# Minibinder variants against axonemal dynein light intermediate polypeptide 1

The target was axonemal dynein light intermediate polypeptide 1 from Cyprinodon.

Target sequence: MIPISDSLLKYDNPMSIKNSETKSPKLHKTGTIPQQPSDFKPATPPSKSKPAISEDNEETKEVLEVIFPPREWMDGNLLWVQKVSTAPSTRADVIQLKKQLDTKLQQRQARLTGLCPIRRELYSQCFDELIRLSTITCAEMGLLLLRVRDEIQMTIKTYQKMIESSILYGYRKALQSELEMVDLNKRVEDLEREKQDLLKKMDEQKEENDVWIKSEAHKIEVLESNYQEEIKVLERTIQQLKMQL

Starting binder: DDHDDDRDDDRDDRRELLEFIFEVLIGILGDFNPDDRRRRISIFIIVLEAIRKIRPFRPNEDVVERMIEILRSLL

Structure prediction before any mutation:
């Protein structure tokens, strides 16, 4: 899987290394590890050596590999390695990069002002290529520009972290509010049930009172009727006693 | 004369590189709010001052100084 990145940073063609090659390498005397010069061809201080021109080219390549580490991936049994280009920097290269940037900004419809992730991505890729070109011209300038890139990236990461913290805070508040709403709805349901229970009790008590009042009124009517009958009997008795006389 | 032509080509190559770097740096400033922009401008000025002192770019010192003046006017 070769990443076909539409990147403004120039890379050389990928090179493959077989996994099994590490077994045979150079154990030859063989004791050496192979394809990748194990020794790292000594990062001995170059000042010990006399050949300046070879060391200048090698030093530039070493700086480039520090700034832009080689990309590696596996495709089947093959390990693919892709390094950034070491081609010299010319005015034509810079003009072409500017043209490529303008073309890609137009094609991807990047905004010219304001926050645009597409423009940010394209400018970042362009700045990386400018670091590569500057490093080939003068390693010191490349390292200065790398410092600028690091500062820009640190600010963006800090800003992204602040936005993520704000989103997490908002999410927690929304979840807390939802839980509070559930609790309030449950409490409203409980209070409504209590209200209905109390109303039911009041109606039952009112019915009991009504029944009791009617029962007592009936008892009074019966008693009064009984008393009226007794009065009638006594009146008859009195009438009978008068006639004997 | 071949030397002179080569030196003029190198100066022109480096000038073009510097001018495009500056253009990209100005474009990047558009992504920042005013406070972050001022901090970035200050950093860019410090870096341009250092670039002015690097031997390959000394022939382009006048271009770099103009860039610094532009950045200071934006503070």
């Amino acid at each position: 899987m070769i990443p076909i990145s539409d990147s403004l940073l120039k890379y050389d063609n990928p090179m493959s290394i077989k996994n099994s090659e590490t077994k045979s390498p150079k154990l030859h005397k063989t004791g050496t590890i192979p394809q990748q010069p194990s020794d790292f061809k000594p990062a001995t201080p170059p000042s010990k050596s006399k050949p300046a021109i070879s060391e200048d080219n090698e030093e530039t390549k070493e700086v480039l590999e520090v700034i832009f580490p080689p990309r590696e991936w596996m495709d089947g049994n093959l390990l693919w390695v892709q390094k950034v280009s070491t081609a010299p920097s010319t005015r034509a290269d810079v003009i072409q990069l500017k043209k490529q940037l303008d073309t890609k900004l137009q094609q991807r419809q990047a905004r010219l002002t304001g926050l645009c992730p597409i423009r940010r991505e394209l400018y970042s890729q362009c700045f990386d290529e400018l670091i590569r070109l500057s490093t080939i011209t003068c390693a010191e300038m490349g390292l200065l520009l790398l410092r600028v890139r690091d500062e820009i990236q640190m600010t963006i990461k800090t800003y992204q972290k602040m936005i993520e913290s704000s989103i997490l805070y908002g999410y927690r508040k929304a979840l807390q509010s939802e839980l509070e709403m559930v609790d309030l709805n449950k409490r409203v349901e409980d209070l409504e049930r209590e209200k209905q229970d109390l109303l039911k009790k009041m109606d039952e008590q009112k019915e009991e009172n009504d029944v009791w009042i009617k029962s007592e009124a009936h008892k009074i009517e019966v008693l009064e009727s009984n008393y009226q009958e007794e009065i009638k009997v006594l009146e008859r008795t009195i009438q009978q006693l008068k006639m004997q006389l | 004369d071949d030397h002179d032509d080569d030196r003029d080509d190198d100066r022109d190559d480096r000038r073009e590189l510097l001018e495009f770097i500056f253009e990209v740096l100005i474009g990047i400033l558009g992504d920042f709010n005013p406070d972050d922009r001022r901090r970035r401008i200050s950093i860019f000025i410090i870096v341009l001052e250092a670039i002015r002192k690097i031997r390959p770019f000394r022939p382009n010192e006048d271009v770099v100084e103009r860039m610094i003046e532009i950045l200071r006017s934006l503070l």

All structures and binding effects described here were predicted, not measured.

## The contacts around Arg91, Tyr159 and Leu130

The first variant changed binder Asp13 to Asn and Asp36 to Ile. Asp13, in helix 1, lay against the target's Thr90 and Arg91 and hydrogen-bonded to the Arg91 backbone, while Asp36, in helix 2, only grazed target Thr155.

Computed binding went up, and this variant became the template. Asn13 kept the backbone hydrogen bond, and Ile36 settled against Thr155 and Tyr159. Binder Glu16 gained a salt bridge to Arg91, while binder Asp31 lost one to Arg119. A nonpolar side chain plausibly suited the tyrosine ring better than a carboxylate did, but neither change was tested alone.

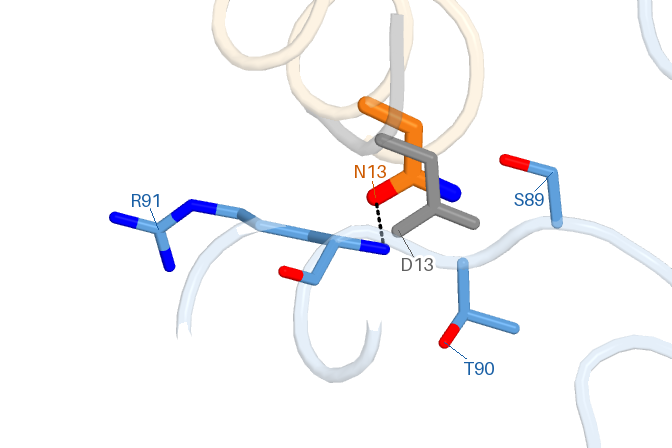
Asp13 to Asn beside target Ser89, Thr90 and Arg91, with the old side chain gray, the new one orange and target residues blue. The close-ups each come from a single predicted structure, whose polar contacts are dashed; the text follows the consensus of the predictions, so the two can differ.

Next, binder Phe20 was changed to Trp. Its ring sat in the middle of helix 1, surrounded by the target's Val94, Leu97, Lys98, Leu101, Cys126 and Leu130.

Computed binding went down sharply, and the template stayed. No reliable bound structure emerged, so there were no new contacts to inspect. The larger indole was probably too much for a pocket that phenylalanine already filled.

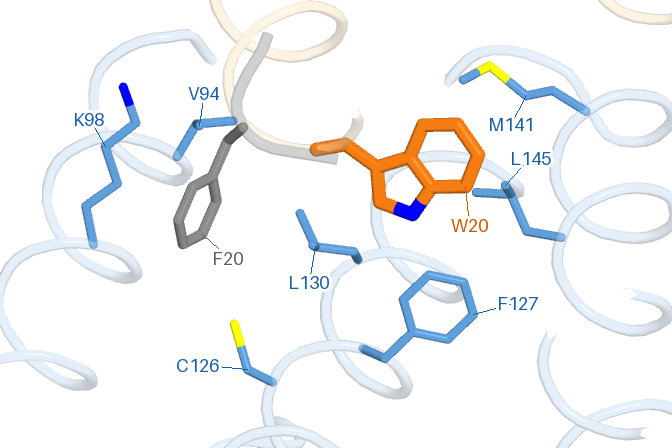
Phe20 to Trp, laid onto the template's pose, among target residues including Val94, Lys98, Cys126 and Leu130.

Its neighbor Ile21, which touched target Leu130 and Leu145, was changed to Phe.

This sent computed binding down, and the change was dropped. Phe21 reached Phe127, Leu145 and Val148 but gave up Leu130. Binder Leu25 lost Phe127, and binder Gly27 lost its backbone hydrogen bond to Arg119. The ring seemed to displace a neighbor and shift the helix, at a cost its new contacts did not repay.

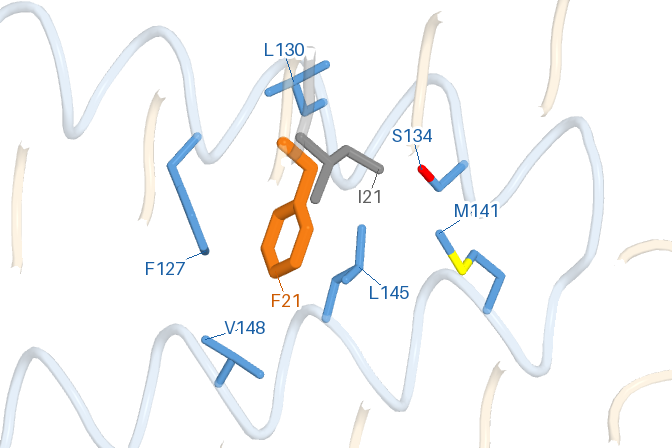
Ile21 to Phe near target Phe127, Leu130, Leu145 and Val148.

Another variant changed binder Phe20 to Tyr, in the same pocket lined by target Val94, Leu97 and Leu130.

Computed binding fell steeply, again without a trustworthy placement of the binder, so Phe20 remained. Tyrosine adds only a hydroxyl, but burying one without a partner is costly. Taken with the tryptophan result, this suggested a snug, nonpolar site with little tolerance for extra size or polarity.

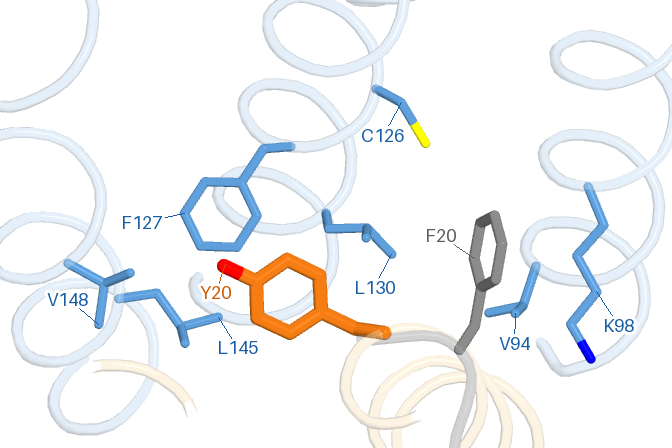
Phe20 to Tyr, laid onto the template's pose, with target Val94, Lys98, Cys126, Phe127 and Leu130 nearby.

## Helix 2 along Glu151 and Ile152

Binder Arg40 was changed to Leu. In the template, the arginine hydrogen-bonded to the backbone of target Ile152.

Computed binding rose, making this the new template, with Asn13 and Ile36 carried along. Leu40 only brushed Ile152 and Thr155, and Ile36 lost Thr155. Elsewhere, binder Asp31 formed salt bridges with target Arg119 and Arg120, and Asn13 regained Thr90. Since leucine itself touched so little, the benefit may have been indirect: removing a long, charged side chain from a largely nonpolar patch could have let the binder seat better.

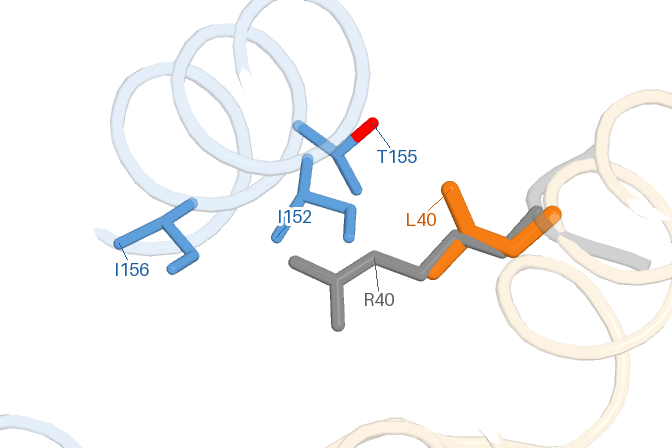
Arg40 to Leu facing target Ile152, Thr155 and Ile156.

Binder Ser42, which had no consistent contact with the target, was changed to Arg.

Computed binding held level, and the template was kept. Arg42 found no partner either, so the added charge presumably sat too far from the target to matter.

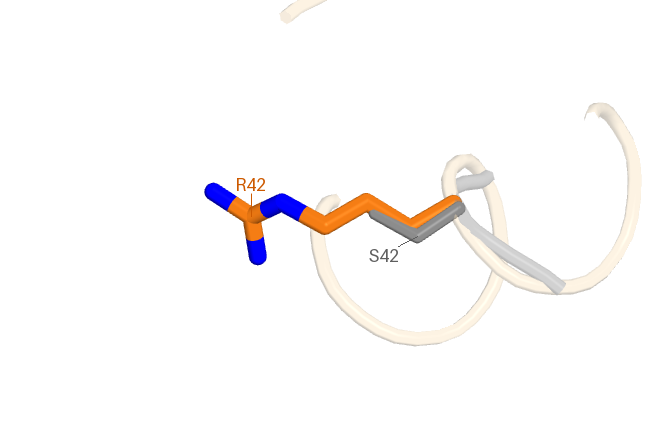
Ser42 to Arg, with no target residue close enough to be drawn.

One position along, Ile43 was changed to Val. The isoleucine rested against target Glu151.

The effect on computed binding was negligible, so Ile43 stayed. Valine still reached Glu151, although binder Arg39 lost its salt bridge to that residue. Neither the extra carbon nor the ion pair appeared to be essential.

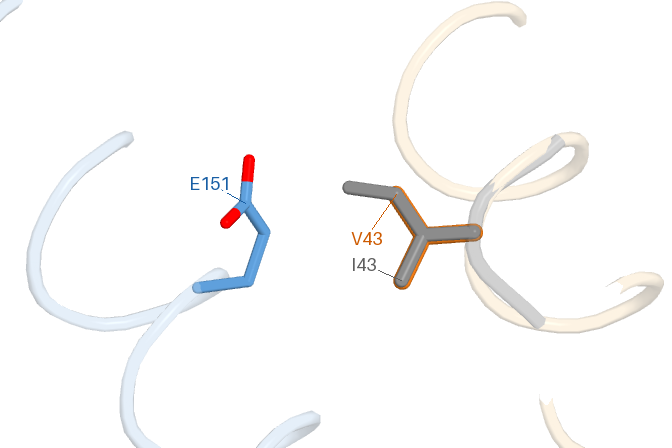
Ile43 to Val beside target Glu151.

## The flanks of helix 1 and the loop after helix 2

Binder Leu29 was changed to Gly. This helix 1 leucine made no lasting contact with the target.

Computed binding went down, and the variant was set aside. Gly29 touched nothing on the target either, but nearby Asp31 lost its salt bridge to Arg120. Glycine favors helices poorly and offers no side chain to support the fold, so the end of helix 1 may have loosened. A residue could evidently matter without touching the target.

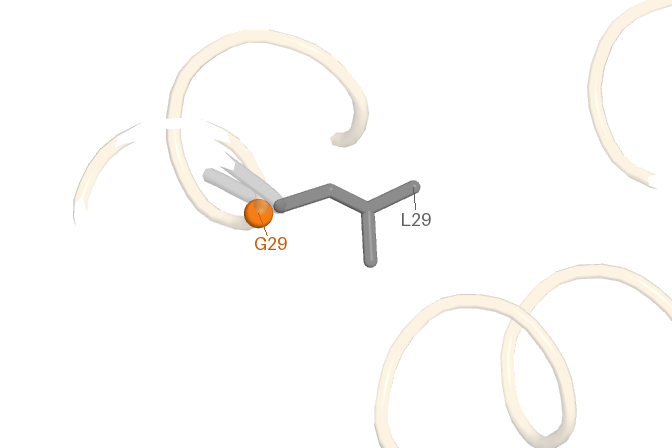
Leu29 to Gly, with no target residue within drawing range.

A paired variant changed binder Asn13 to Trp and Ile54 to Phe. Asn13 contacted target Thr90 and Arg91 and hydrogen-bonded to the Arg91 backbone. Ile54, in the loop after helix 2, lay on target Glu140 and Met141.

Together they lowered computed binding, and neither was adopted. Trp13 spread over Ser89, Thr90, Arg91 and Thr137 but lacked the hydrogen bond, while Phe54 added Leu144. Binder Glu16 lost Val94 and Ile95, and binder Leu17 lost Ser134. The bulky indole may have pried the start of helix 1 away, though this variant alone could not separate the two changes.

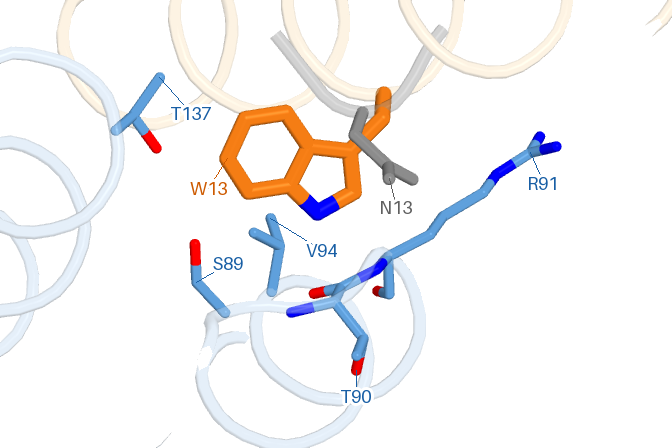
Asn13 to Trp among target Ser89, Thr90, Arg91, Val94 and Thr137.

Binder Asp12, by now in only glancing contact with target Arg91, was changed to Lys.

Computed binding was essentially unmoved, and so was the template. Lys12 likewise just skimmed Arg91. Reversing a charge beside an arginine might seem risky, but this position was probably too exposed for it to count. The Arg39 salt bridge to target Glu151 also disappeared, for no evident reason.

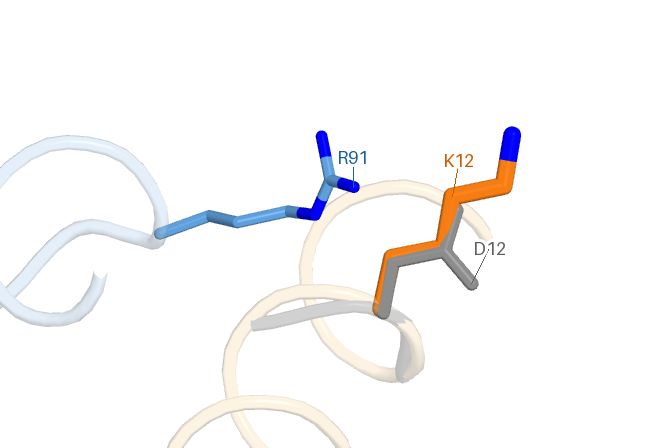
Asp12 to Lys near target Arg91.

The next variant changed binder Leu25 to Tyr and Phe57 to Tyr. Leu25 touched target Phe127, and Phe57, in the loop, touched target Met141.

Computed binding came out about even, so the template stood. Tyr25 moved over to Val148 and Ile152, which binder Phe44 lost, while binder Ile28 picked up Phe127. Tyr57 kept Met141. The side chains appeared to trade partners across the same hydrophobic surface without a net gain.

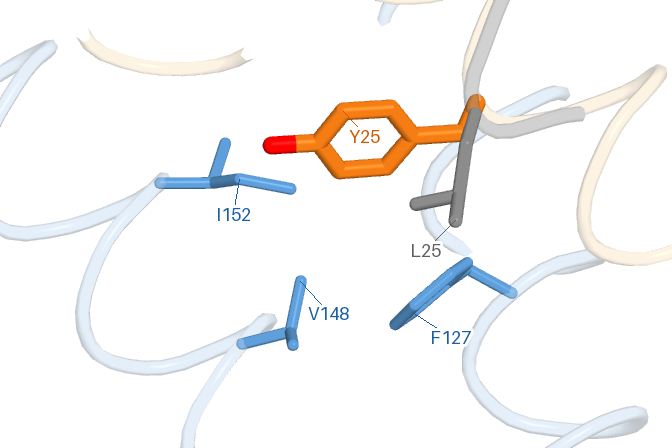
Leu25 to Tyr with target Phe127, Val148 and Ile152.

Binder Gly30, which had no stable target contact, was changed to Glu.

There was no clear movement in computed binding, and Gly30 was retained. Glu30 came only fleetingly near target Arg119, and Gly27 lost its backbone hydrogen bond to that arginine. Placing an opposite charge nearby did not produce a salt bridge.

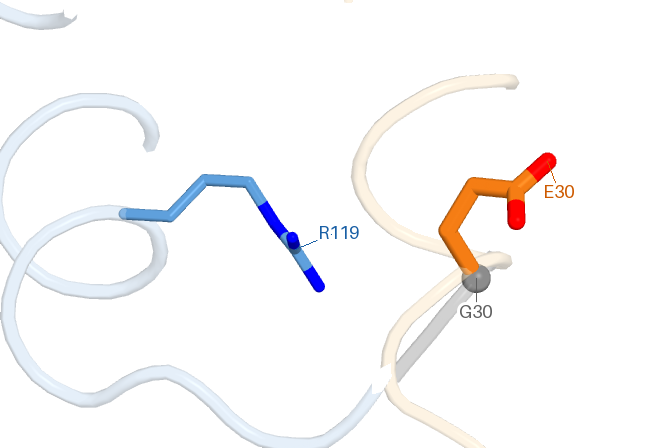
Gly30 to Glu near target Arg119.

Binder Ile54 to Phe was then tried alone, at the loop position that covered target Glu140 and Met141.

Computed binding stayed about where it was, and the change was not kept. Phe54 added Cys138 and Leu144, while binder Ala50 lost Leu144. The loop seemed to have room for a ring but no need of one. This pointed to Trp13 as the likelier cause of the earlier pair's decline.

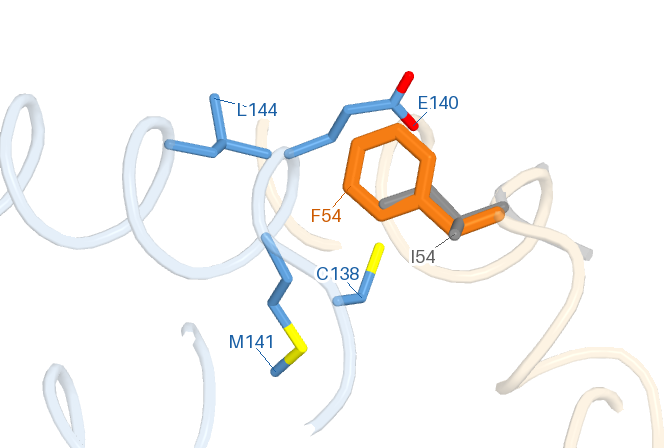
Ile54 to Phe against target Cys138, Glu140, Met141 and Leu144.

## The Arg119 edge and the Met141 patch

Binder Asp31 was changed to Gln, together with Ile43 to Val. Asp31 formed salt bridges with target Arg119 and Arg120, and Ile43 leaned on target Glu151.

The pair made no real difference to computed binding, leaving the template in place. Gln31 lay against Arg119 without the salt bridges, Val43 kept Glu151, and binder Leu40 made firmer contact with Ile152. Because Val43 had been neutral alone, the Asp31 salt bridges looked dispensable. That also made them a doubtful explanation for the gain with Leu40 or the loss with Gly29.

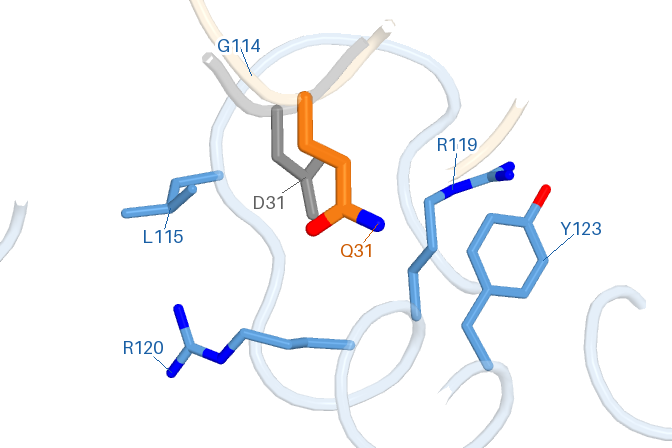
Asp31 to Gln near target Arg119, Arg120 and Tyr123.

Another pair changed binder Leu25 to Pro and Ile51 to Asp. Leu25 met target Phe127 from helix 1, and Ile51 met target Met141 from helix 2.

Computed binding dropped heavily, with no dependable complex predicted, and the variant was discarded. Proline interrupts a helix's backbone hydrogen bonding, and aspartate would put a charge against a nonpolar patch. Either could have been responsible, or both.

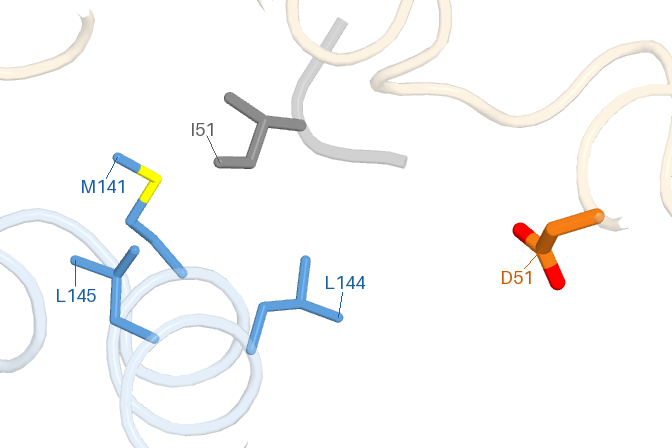
Ile51 to Asp, laid onto the template's pose, beside target Met141, Leu144 and Leu145.

## What this target favors in a binder

The best design overall carried Asp13 to Asn, Asp36 to Ile and Arg40 to Leu. Its computed binding was above that of the starting binder, and its interface was predicted with confidence.

Final binder: DDHDDDRDDDRDNRRELLEFIFEVLIGILGDFNPDIRRRLISIFIIVLEAIRKIRPFRPNEDVVERMIEILRSLL

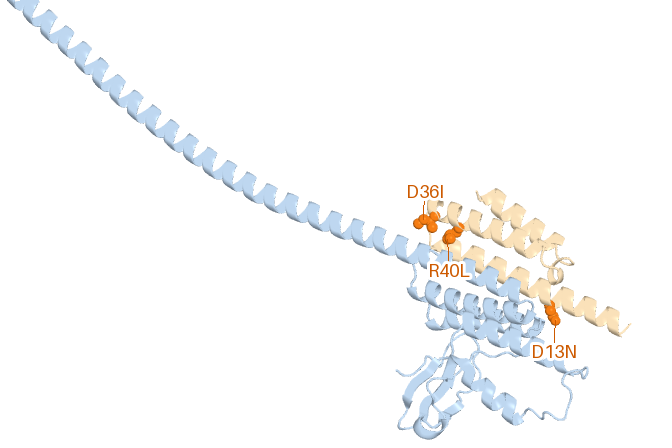
The whole final complex, with the target pale blue, the binder pale orange and the side chains that differ from the start as orange spheres.

The predictions favored a closely fitted hydrophobic center on binder helix 1: phenylalanine at 20 in the pocket around target Val94, Leu97 and Leu130, and isoleucine at 21 against Leu130 and Leu145. Binder Val24 and Leu25 covered target Phe127. From helix 2 and the loop, binder Phe44, Val47, Ile51, Ile54 and Phe57 extended the nonpolar cover over target Ile152, Val148 and Met141, though most of these were not tested individually.

Toward the edges, the predictions favored a small hydrogen-bonding residue at binder position 13 by target Arg91, and aliphatic residues at 36 and 40 near target Tyr159 and Ile152. The evidence for Asn13 and Ile36 came only from their combination. Changing the charge at 12, 30, 31 or 42 made little computed difference.

The changes to avoid, on these predictions, were larger or more polar rings at 20, phenylalanine at 21, glycine at 29, probably tryptophan at 13, and proline at 25 combined with aspartate at 51.